The target is a bacterial arsenate reductase.

Target sequence: MMVYGIKNCSTVKKALTWFDSHKIKYDFCDLKEDPIDEATLNAWFKKLPGHLTWDMLINKSSMTWRNLSEREKKLADKQESAIQLIIEKPTVMKRPLVAIDKKVVSLGFNEAIFKQLFKK

Starting minibinder sequence: QSHHRASRAMRKLRRLIARMESGSFSPSSLAILQSLYAAAQEAKARGEDPDEIIDDFLADLDSYGFTEEEKAVLRQLQ

The two are predicted to dock like this:
């Protein structure tokens, strides 16, 4: 199980603390150190679970989004250009992102959702 | 249950902005922090956690062009 995020982000820390307290094993990918490649993003967008849509990976509440030009914001209108936006500005992506077998299973942290997903 | 109380991080940020208006920091640094405060307030109005907005900003602090002295002060918002 892979967790993607930025280590100092409080929502990411909450998720990792929750996994540790429930003895759930994970690997962590820091987006500031190891950027997500295009092939990984394409695979995620292709196989999202039924309750997630690709636009949910773009965090329009973030300062990164707020600081985008109108031209850059238009990149989020289509899947292929949204992937390029995430590659160029990884902090626009919703965090944490949890993946199992290269498929996204959750975005952000919610304890009730995590309890249901991980049967705790 | 969560009550809509003022964020501690938002209060610290508001006080920091007031200090910078007295001329301690550059106008561009002040403008960035005012934009951050506005974004956190907008998130709170939507029922989101404003502290997540501030934490996301702090996680990418190096991208904003602050001096090392300014960054040291800003890290105290956590």
């Amino acid at each position: 199980m892979m967790v993607y995020g930025i280590k100092n982000c409080s929502t990411v820390k909450k998720a990792l603390t929750w996994f540790d307290s429930h003895k759930i094993k994970y690997d962590f990918c820091d987006l500031k150190e190891d950027p997500i490649d295009e092939a990984t993003l394409n695979a995620w967008f292709k196989k999202l679970p039924g309750h997630l849509t690709w636009d949910m990976l773009i965090n329009k509440s973030s300062m990164t989004w707020r600081n985008l030009s109108e031209r850059e914001k238009k990149l989020a209108d289509k899947q292929e250009s949204a992937i390029q936006l995430i590659i160029e500005k990884p902090t626009v992506m919703k965090r944490p992102l949890v993946a199992i077998d290269k498929k996204v299973v959750s975005l952000g942290f919610n304890e009730a959702i995590f309890k249901q997903l991980f049967k705790k | 249950q969560s009550h809509h109380r003022a964020s501690r991080a938002m209060r610290k940020l508001r006080r920091l902005i007031a200090r910078m208006e007295s001329g301690s920091f550059s106008p561009s640094s002040l403008a960035i922090l005012q934009s951050l405060y506005a974004a956190a307030q907008e998130a709170k109005a939507r029922g989101e956690d404003p502290d997540e907005i501030i934490d996301d900003f702090l996680a990418d602090l190096d991208s904003y062009g602050f001096t090392e002295e300014e960054k040291a002060v800003l890290r105290q918002l956590q």

Every structure described here, and every gain, loss or tie, is a computational estimate rather than a measurement.

## Trial 1: Asp56

The first mutation puts alanine in place of Asp56, a residue on the binder's helix 3 that forms a salt bridge with the target's Arg95. Predicted binding is reduced, so the starting design remains the current lead. The variant cannot be placed reliably on the target, which leaves its contacts unknown. Alanine has no charge to pair with arginine, so losing the salt bridge is the likely cost.

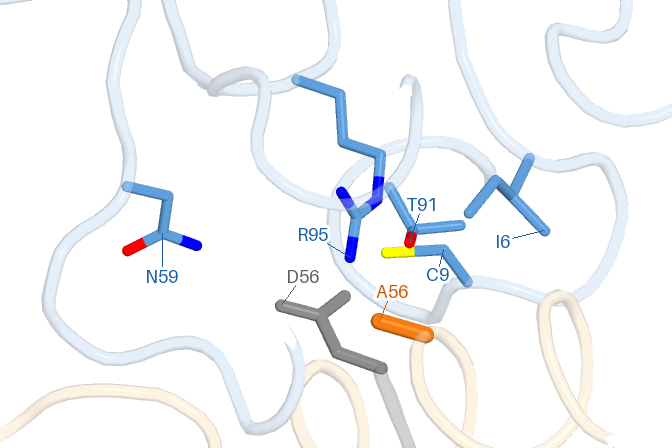
Alanine (orange) in place of Asp56 (gray), with target residues Ile6, Cys9, Asn59, Thr91 and Arg95 in blue. In every panel, a dashed line is a polar contact in that particular model; the text counts only contacts that most of the models share.

## Trial 2: Asp56, Asp60 and Tyr64

Here the binder gets glutamate in place of Asp56, tyrosine in place of Asp60 and leucine in place of Tyr64. On helix 3, Asp56 pairs with target Arg95, while Asp60 pairs with target Lys32 and rests against target Thr91, hydrogen bonding to it. Tyr64, in the following loop, only grazes target Met63 and Asn67.

The combination underperforms in silico and is dropped. Its binding geometry is uncertain, and no single mutation can be blamed. Plausibly, the longer glutamate misplaces its charge, or tyrosine is a poor substitute for an acid beside Lys32.

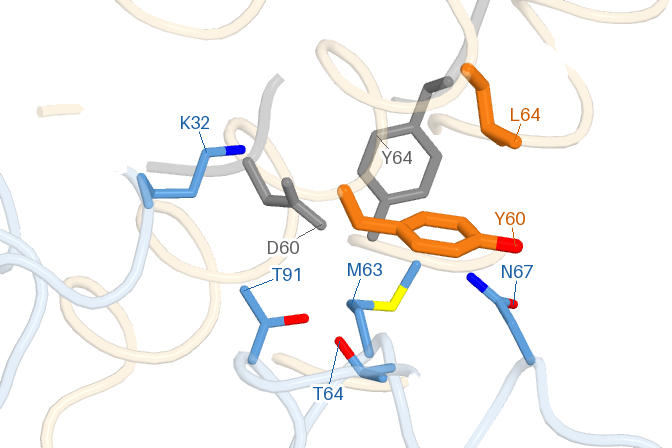
Tyrosine in place of Asp60 and leucine in place of Tyr64, laid onto the earlier design's pose near target Lys32, Met63, Thr64, Asn67 and Thr91.

## Trial 3: Gln78

Arginine goes in place of Gln78, the binder's last residue, which makes only glancing contact with target Asn8. Predicted binding is improved, and this variant becomes the current lead. The arginine also does little more than brush Asn8 in this structure, so the contacts don't explain the gain.

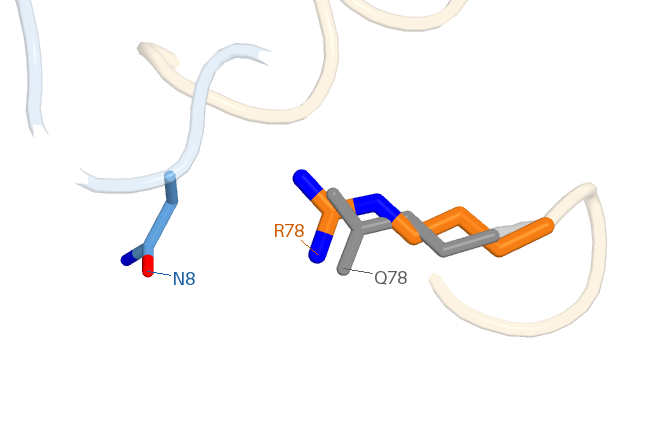
Arginine in place of Gln78, beside target Asn8.

## Trial 4: Leu36

This trial puts serine in place of Leu36, which sits on helix 2 and leans against target Met63. By the model, the variant is far less likely to bind, and leucine stays. No dependable arrangement of the complex emerges. Methionine offers a largely nonpolar surface, and a small, polar serine probably leaves it poorly covered.

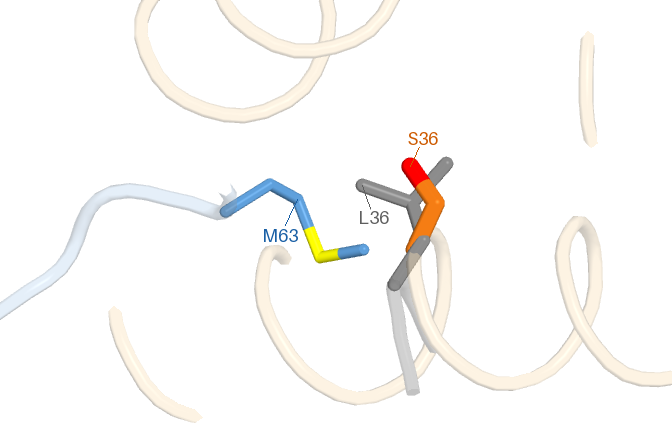
Serine in place of Leu36, with target Met63.

## Trial 5: Asp55

Next comes leucine in place of Asp55, a helix 3 residue that lies against target Ser10 and hydrogen bonds to its backbone. Predicted affinity is lower, so the mutation is discarded. Leucine still touches Ser10, but its side chain cannot make the hydrogen bond. This suggests that filling the space is not enough where the target offers a polar group.

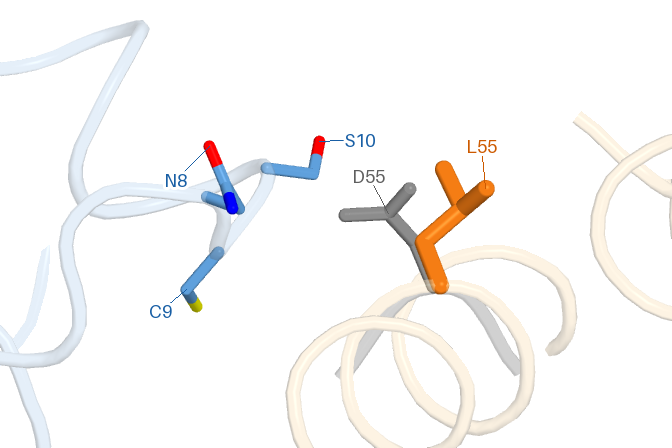
Leucine in place of Asp55, near target Asn8, Cys9 and Ser10.

## Trial 6: Ile32, Leu36 and Arg46

Helix 2 receives alanine in place of Ile32, valine in place of Leu36 and proline in place of Arg46. Ile32 lightly touches target Met63, Leu36 sits firmly against it, and Arg46 hydrogen bonds to target Ser61.

Predicted binding is reduced, and none of the three is kept. The modelled complex is too uncertain to read contacts from. Smaller side chains may uncover Met63, while proline removes a hydrogen bond donor and tends to disturb helices, but these effects cannot be separated here.

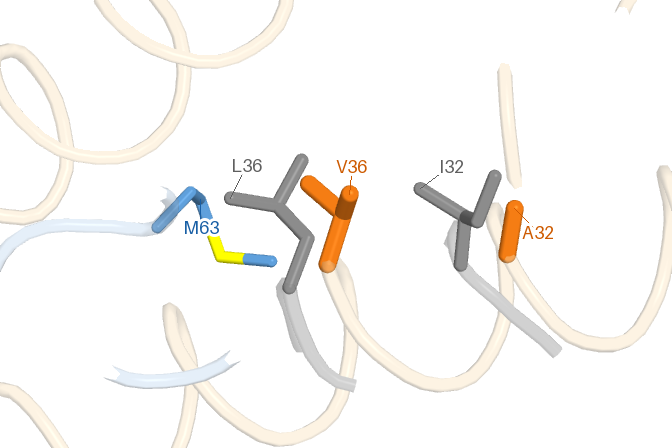
Valine in place of Leu36 and alanine in place of Ile32, with target Met63.

## Trial 7: Ser35

The mutation is aspartate in place of Ser35, which hydrogen bonds from helix 2 to target Arg66. Predicted binding is essentially unchanged, and the current lead keeps its serine.

The aspartate lies against Arg66 and forms a salt bridge with it, and binder Tyr64 gains a hydrogen bond to target Asn67. However, hydrogen bonds from binder Glu52 to target Thr11 and from binder Asp60 to target Thr91 disappear. The gains and losses may simply cancel.

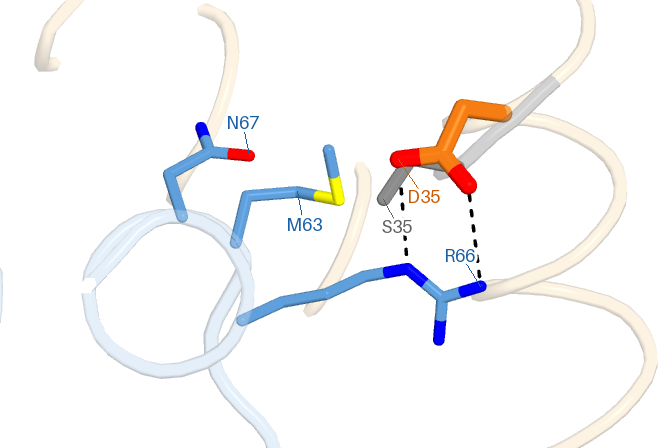
Aspartate in place of Ser35, near target Met63, Arg66 and Asn67.

## Trial 8: Ala59

Serine goes in place of Ala59 on helix 3, where the alanine only just reaches target Ile6 and Lys32. This variant outperforms the current lead in silico and replaces it.

Ser59 settles against target Asn8 and Cys9 and hydrogen bonds to target Arg95. The added hydroxyl probably helps by giving Arg95 another polar partner with very little extra bulk. That apparently outweighs the loss of the hydrogen bonds from binder Glu52 and Asp60 to target Thr11 and Thr91, respectively.

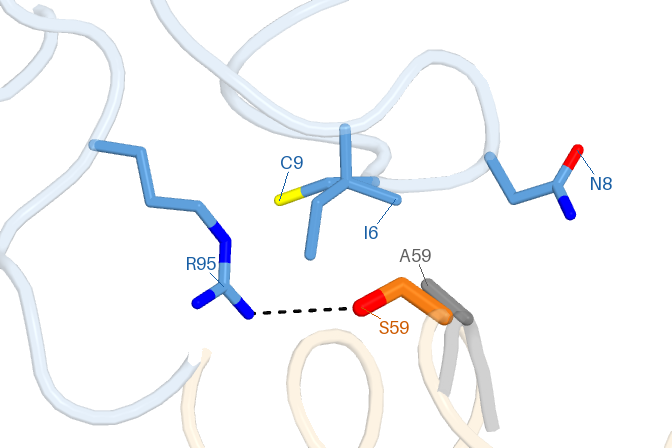
Serine in place of Ala59, among target Ile6, Asn8, Cys9 and Arg95.

## Trial 9: Ser2

Near the binder's N-terminus, asparagine goes in place of Ser2, a loop residue with no lasting contact with the target. Predicted affinity stays about the same, and the mutation is not carried forward. Asparagine finds no steady partner either, which fits a mild polar swap away from the interface.

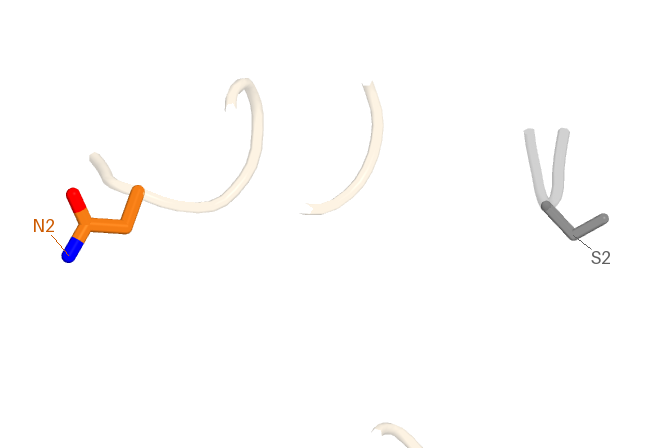
Asparagine in place of Ser2, with the old binder laid onto the new pose and no target residue close enough to draw.

## Trial 10: Ser35

Aspartate in place of Ser35 is tried again, now in a binder carrying Ser59. As before, Ser35 hydrogen bonds to target Arg66. The model finds the variant about as likely to bind as the current lead, which stays. Asp35 makes the salt bridge to Arg66 and also contacts target Met63. A charged pair may be worth little more than the hydrogen bond it replaces, since charges are costly to pull away from water.

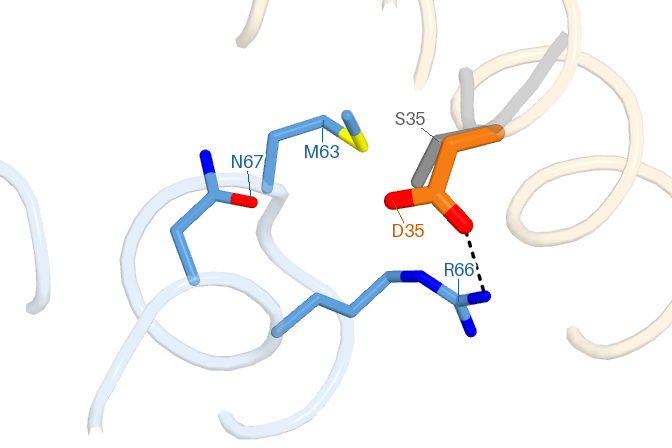
Aspartate in place of Ser35, shown with target Met63, Arg66 and Asn67.

## Trial 11: Tyr64

Phenylalanine in place of Tyr64 removes the hydroxyl from a loop residue that skims target Met63, Thr64 and Asn67. Predicted binding is reduced, so the current lead is retained. The new ring rests on Met63, and binder Glu52 picks up a salt bridge with target Lys94. Both look favorable, so the contacts leave this loss unexplained.

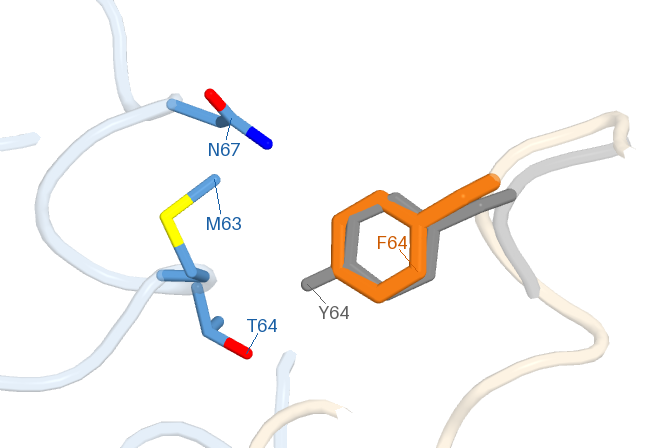
Phenylalanine in place of Tyr64, near target Met63, Thr64 and Asn67.

## Trial 12: Asp56

This time glutamine goes in place of Asp56, the salt bridge partner of target Arg95. Predicted affinity is much lower, and aspartate is kept.

Gln56 still lies against Arg95 and hydrogen bonds to target Asn59, while binder Glu52 regains its bond to target Thr11. But the salt bridge is gone, and so is the hydrogen bond from binder Ser59 to Arg95. Together with the alanine result, this points to a need for negative charge at position 56. Whether glutamate could serve is unresolved, because it appears only in the unsuccessful combination of trial 2.

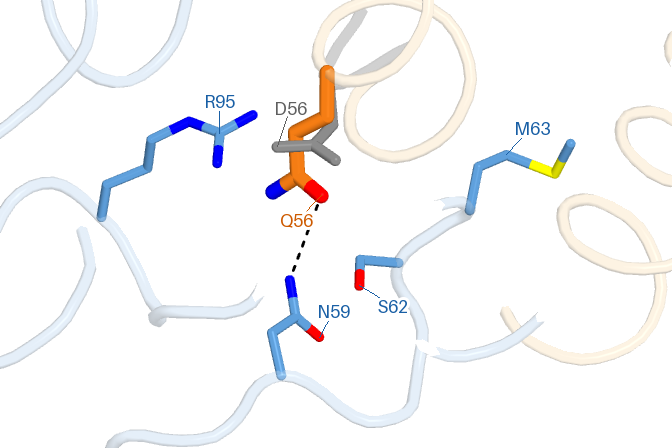
Glutamine in place of Asp56, with target Asn59, Ser62, Met63 and Arg95.

## Trial 13: Ile32, Ser35 and Ile53

This trial combines methionine in place of Ile32, aspartate in place of Ser35 and valine in place of Ile53. On helix 2, Ile32 grazes target Met63 and Ser35 hydrogen bonds to target Arg66. On helix 3, Ile53 sits against target Ser61.

The variant is more likely to bind, by the model, and all three mutations enter the current lead. Met32 lightly contacts target Met63 and Asn67, Asp35 touches Met63 and forms its salt bridge with Arg66, and the shorter Val53 keeps only a slight contact with Ser61. Elsewhere, binder Asp56 adds a backbone hydrogen bond with target Arg95, and binder Tyr64 closes onto Met63.

These changes suggest that the interface has reseated a little. Asp35 alone is neutral in both earlier tests and the other two mutations are never isolated, so the credit belongs to the set.

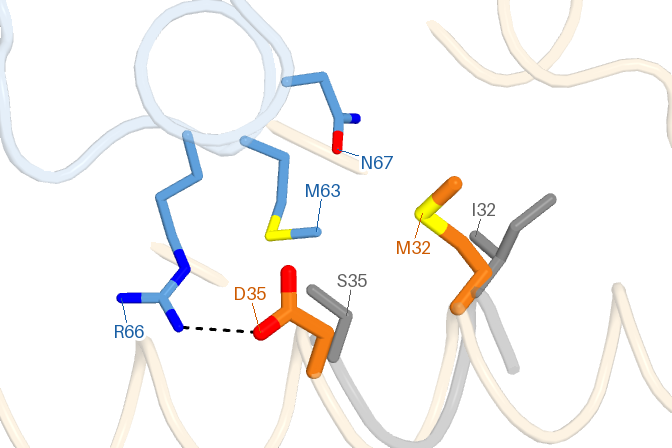
Aspartate in place of Ser35 and methionine in place of Ile32, near target Met63, Arg66 and Asn67.

## Trial 14: Ala38

Glutamate goes in place of Ala38, a helix 2 residue in marginal contact with target Arg66. Predicted binding is effectively unchanged, and alanine stays. The glutamate remains at the fringe of Arg66 and forms no salt bridge. That arginine already pairs with binder Asp35 and Glu42, so another acid may have little to add.

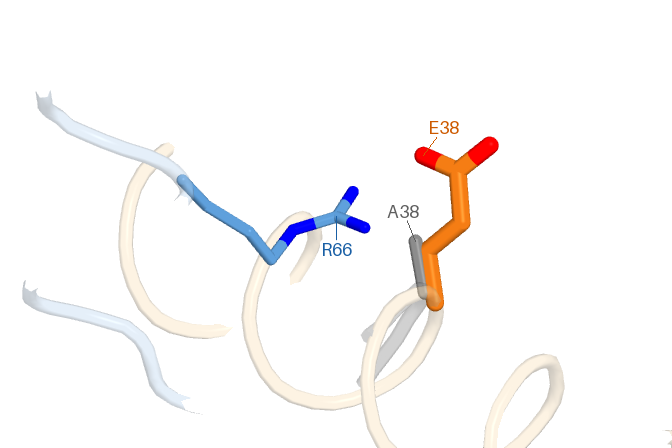
Glutamate in place of Ala38, beside target Arg66.

## Trial 15: Asp55, Asp62 and Arg78

The mutations are serine in place of Asp55, leucine in place of Asp62 and glutamate in place of Arg78. In the current lead, Asp55 touches target Cys9 and Ser10, hydrogen bonding to both the backbone and the side chain of Ser10. Asp62, also on helix 3, has no steady partner on the target. Arg78 now hydrogen bonds to the backbone of target Asn8, although it lies near the like charge of target Lys13.

In silico, the variant underperforms and is set aside. Ser55 preserves the hydrogen bonding to Ser10 but not the close fit, and neither Leu62 nor Glu78 holds on to the target. Binder Glu52 comes to rest on target Thr11, while binder Asp56 loses its backbone bond with target Arg95 and binder Tyr64 loosens from target Met63. The poorer fit at 55 or the lost bond at 78 could each contribute, but neither is isolated.

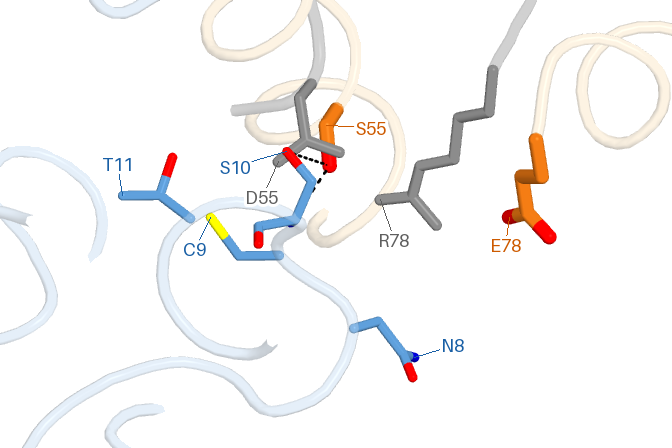
Serine in place of Asp55 and glutamate in place of Arg78, with target Asn8, Cys9, Ser10 and Thr11.

## Trial 16: Glu69

On helix 4, aspartate goes in place of Glu69, which makes no persistent contact with the target. The two designs roughly tie in predicted affinity, so the current lead stands. Asp69 is equally unengaged, and shortening an acid outside the interface probably changes little.

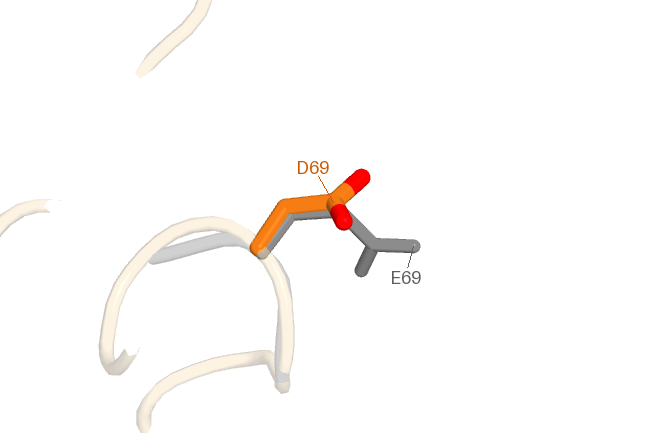
Aspartate in place of Glu69, with no target residue near enough to show.

## Trial 17: Tyr64

Phenylalanine in place of Tyr64 returns, this time in a binder with Met32, Asp35 and Val53, where the tyrosine already rests on target Met63. Predicted binding is improved, and Phe64 joins the current lead.

The ring lies against both Met63 and target Thr64, and binder Met32 now presses on Met63 too. A reasonable reading is that Phe64 and Met32 together enclose the target's methionine in a more complete nonpolar cluster. The same mutation lowers predicted affinity in trial 11, so its value appears to depend on the mutations gained in trial 13. A rejected substitution can be worth retesting once its surroundings change.

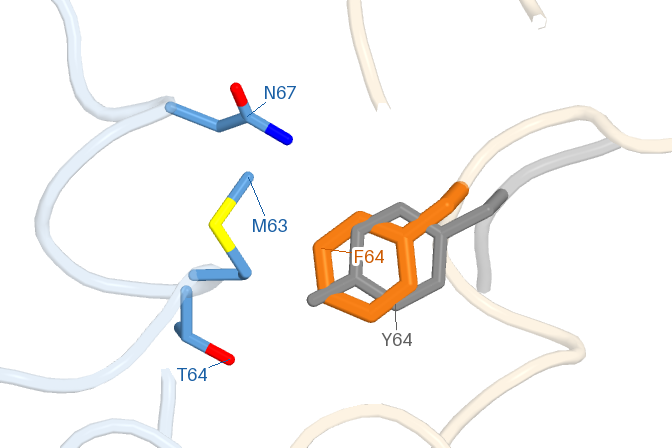
Phenylalanine in place of Tyr64, shown with target Met63, Thr64 and Asn67.

## Trial 18: Phe64

Isoleucine goes in place of Phe64, whose ring covers target Met63 and Thr64. Predicted binding is sharply reduced, and phenylalanine is retained.

Ile64 makes no stable contact with the target. Binder Met32 also comes away from target Met63 and Asn67, and binder Asp60 loses its hydrogen bond to target Thr91. Being hydrophobic is apparently not enough here: a shorter, branched side chain probably lacks the reach and flat face of the ring.

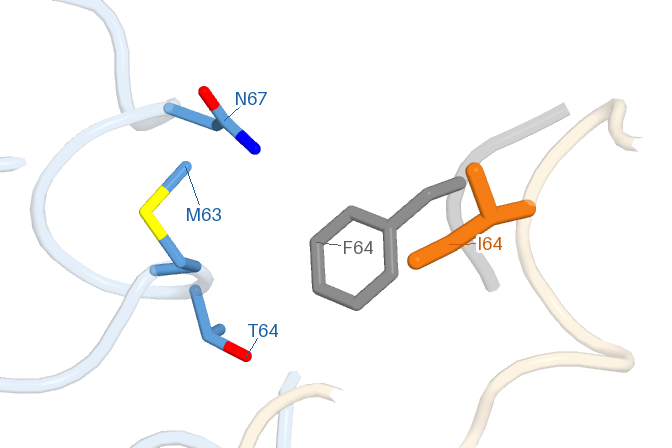
Isoleucine in place of Phe64, near target Met63, Thr64 and Asn67.

## The final design

The best design is the one from trial 17, and it far outperforms the starting binder in silico. It carries Met32, Asp35, Val53, Ser59, Phe64 and Arg78, and its interface is predicted with confidence.

Final sequence: QSHHRASRAMRKLRRLIARMESGSFSPSSLAMLQDLYAAAQEAKARGEDPDEVIDDFLSDLDSFGFTEEEKAVLRQLR

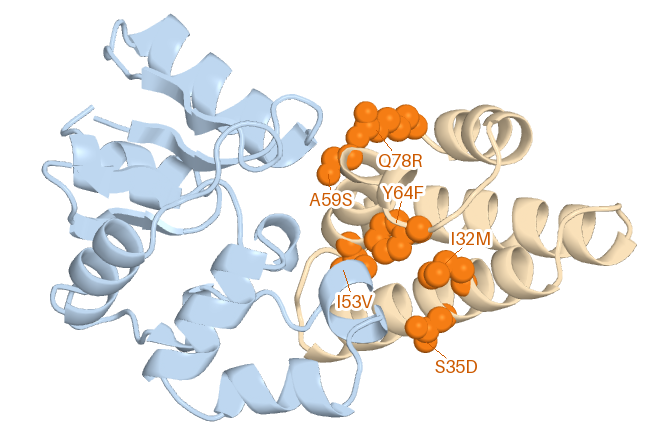
The whole final complex, with the target in pale blue, the binder in pale orange and the side chains that differ from the start as orange spheres.

## What this target wants from a binder

The predictions favor short polar side chains along binder helix 3. Asp56 supplies negative charge to target Arg95, and the hydroxyl of Ser59 supports it. Asp55 both fits against target Ser10 and hydrogen bonds to it. Asp60 engages target Lys32 and Thr91, though it is never tested alone.

Around target Met63, they favor nonpolar cover, with leucine at binder position 36 and an aromatic ring at 64. Phenylalanine is preferred there in the company of Met32, Asp35 and Val53, and tyrosine without them. In the modelled complex, binder Asp35 and Glu42 pair with target Arg66, and binder Arg46 and Glu48 hydrogen bond to target Ser61. Arginine is favored over glutamine at binder position 78, near target Asn8.

The predictions argue against neutralizing Asp56, putting leucine at 55, making position 36 small and polar, or trading the ring at 64 for a branched aliphatic side chain. Adding an acid near target Arg66 brings no predicted gain by itself, and neither do conservative mutations away from the interface.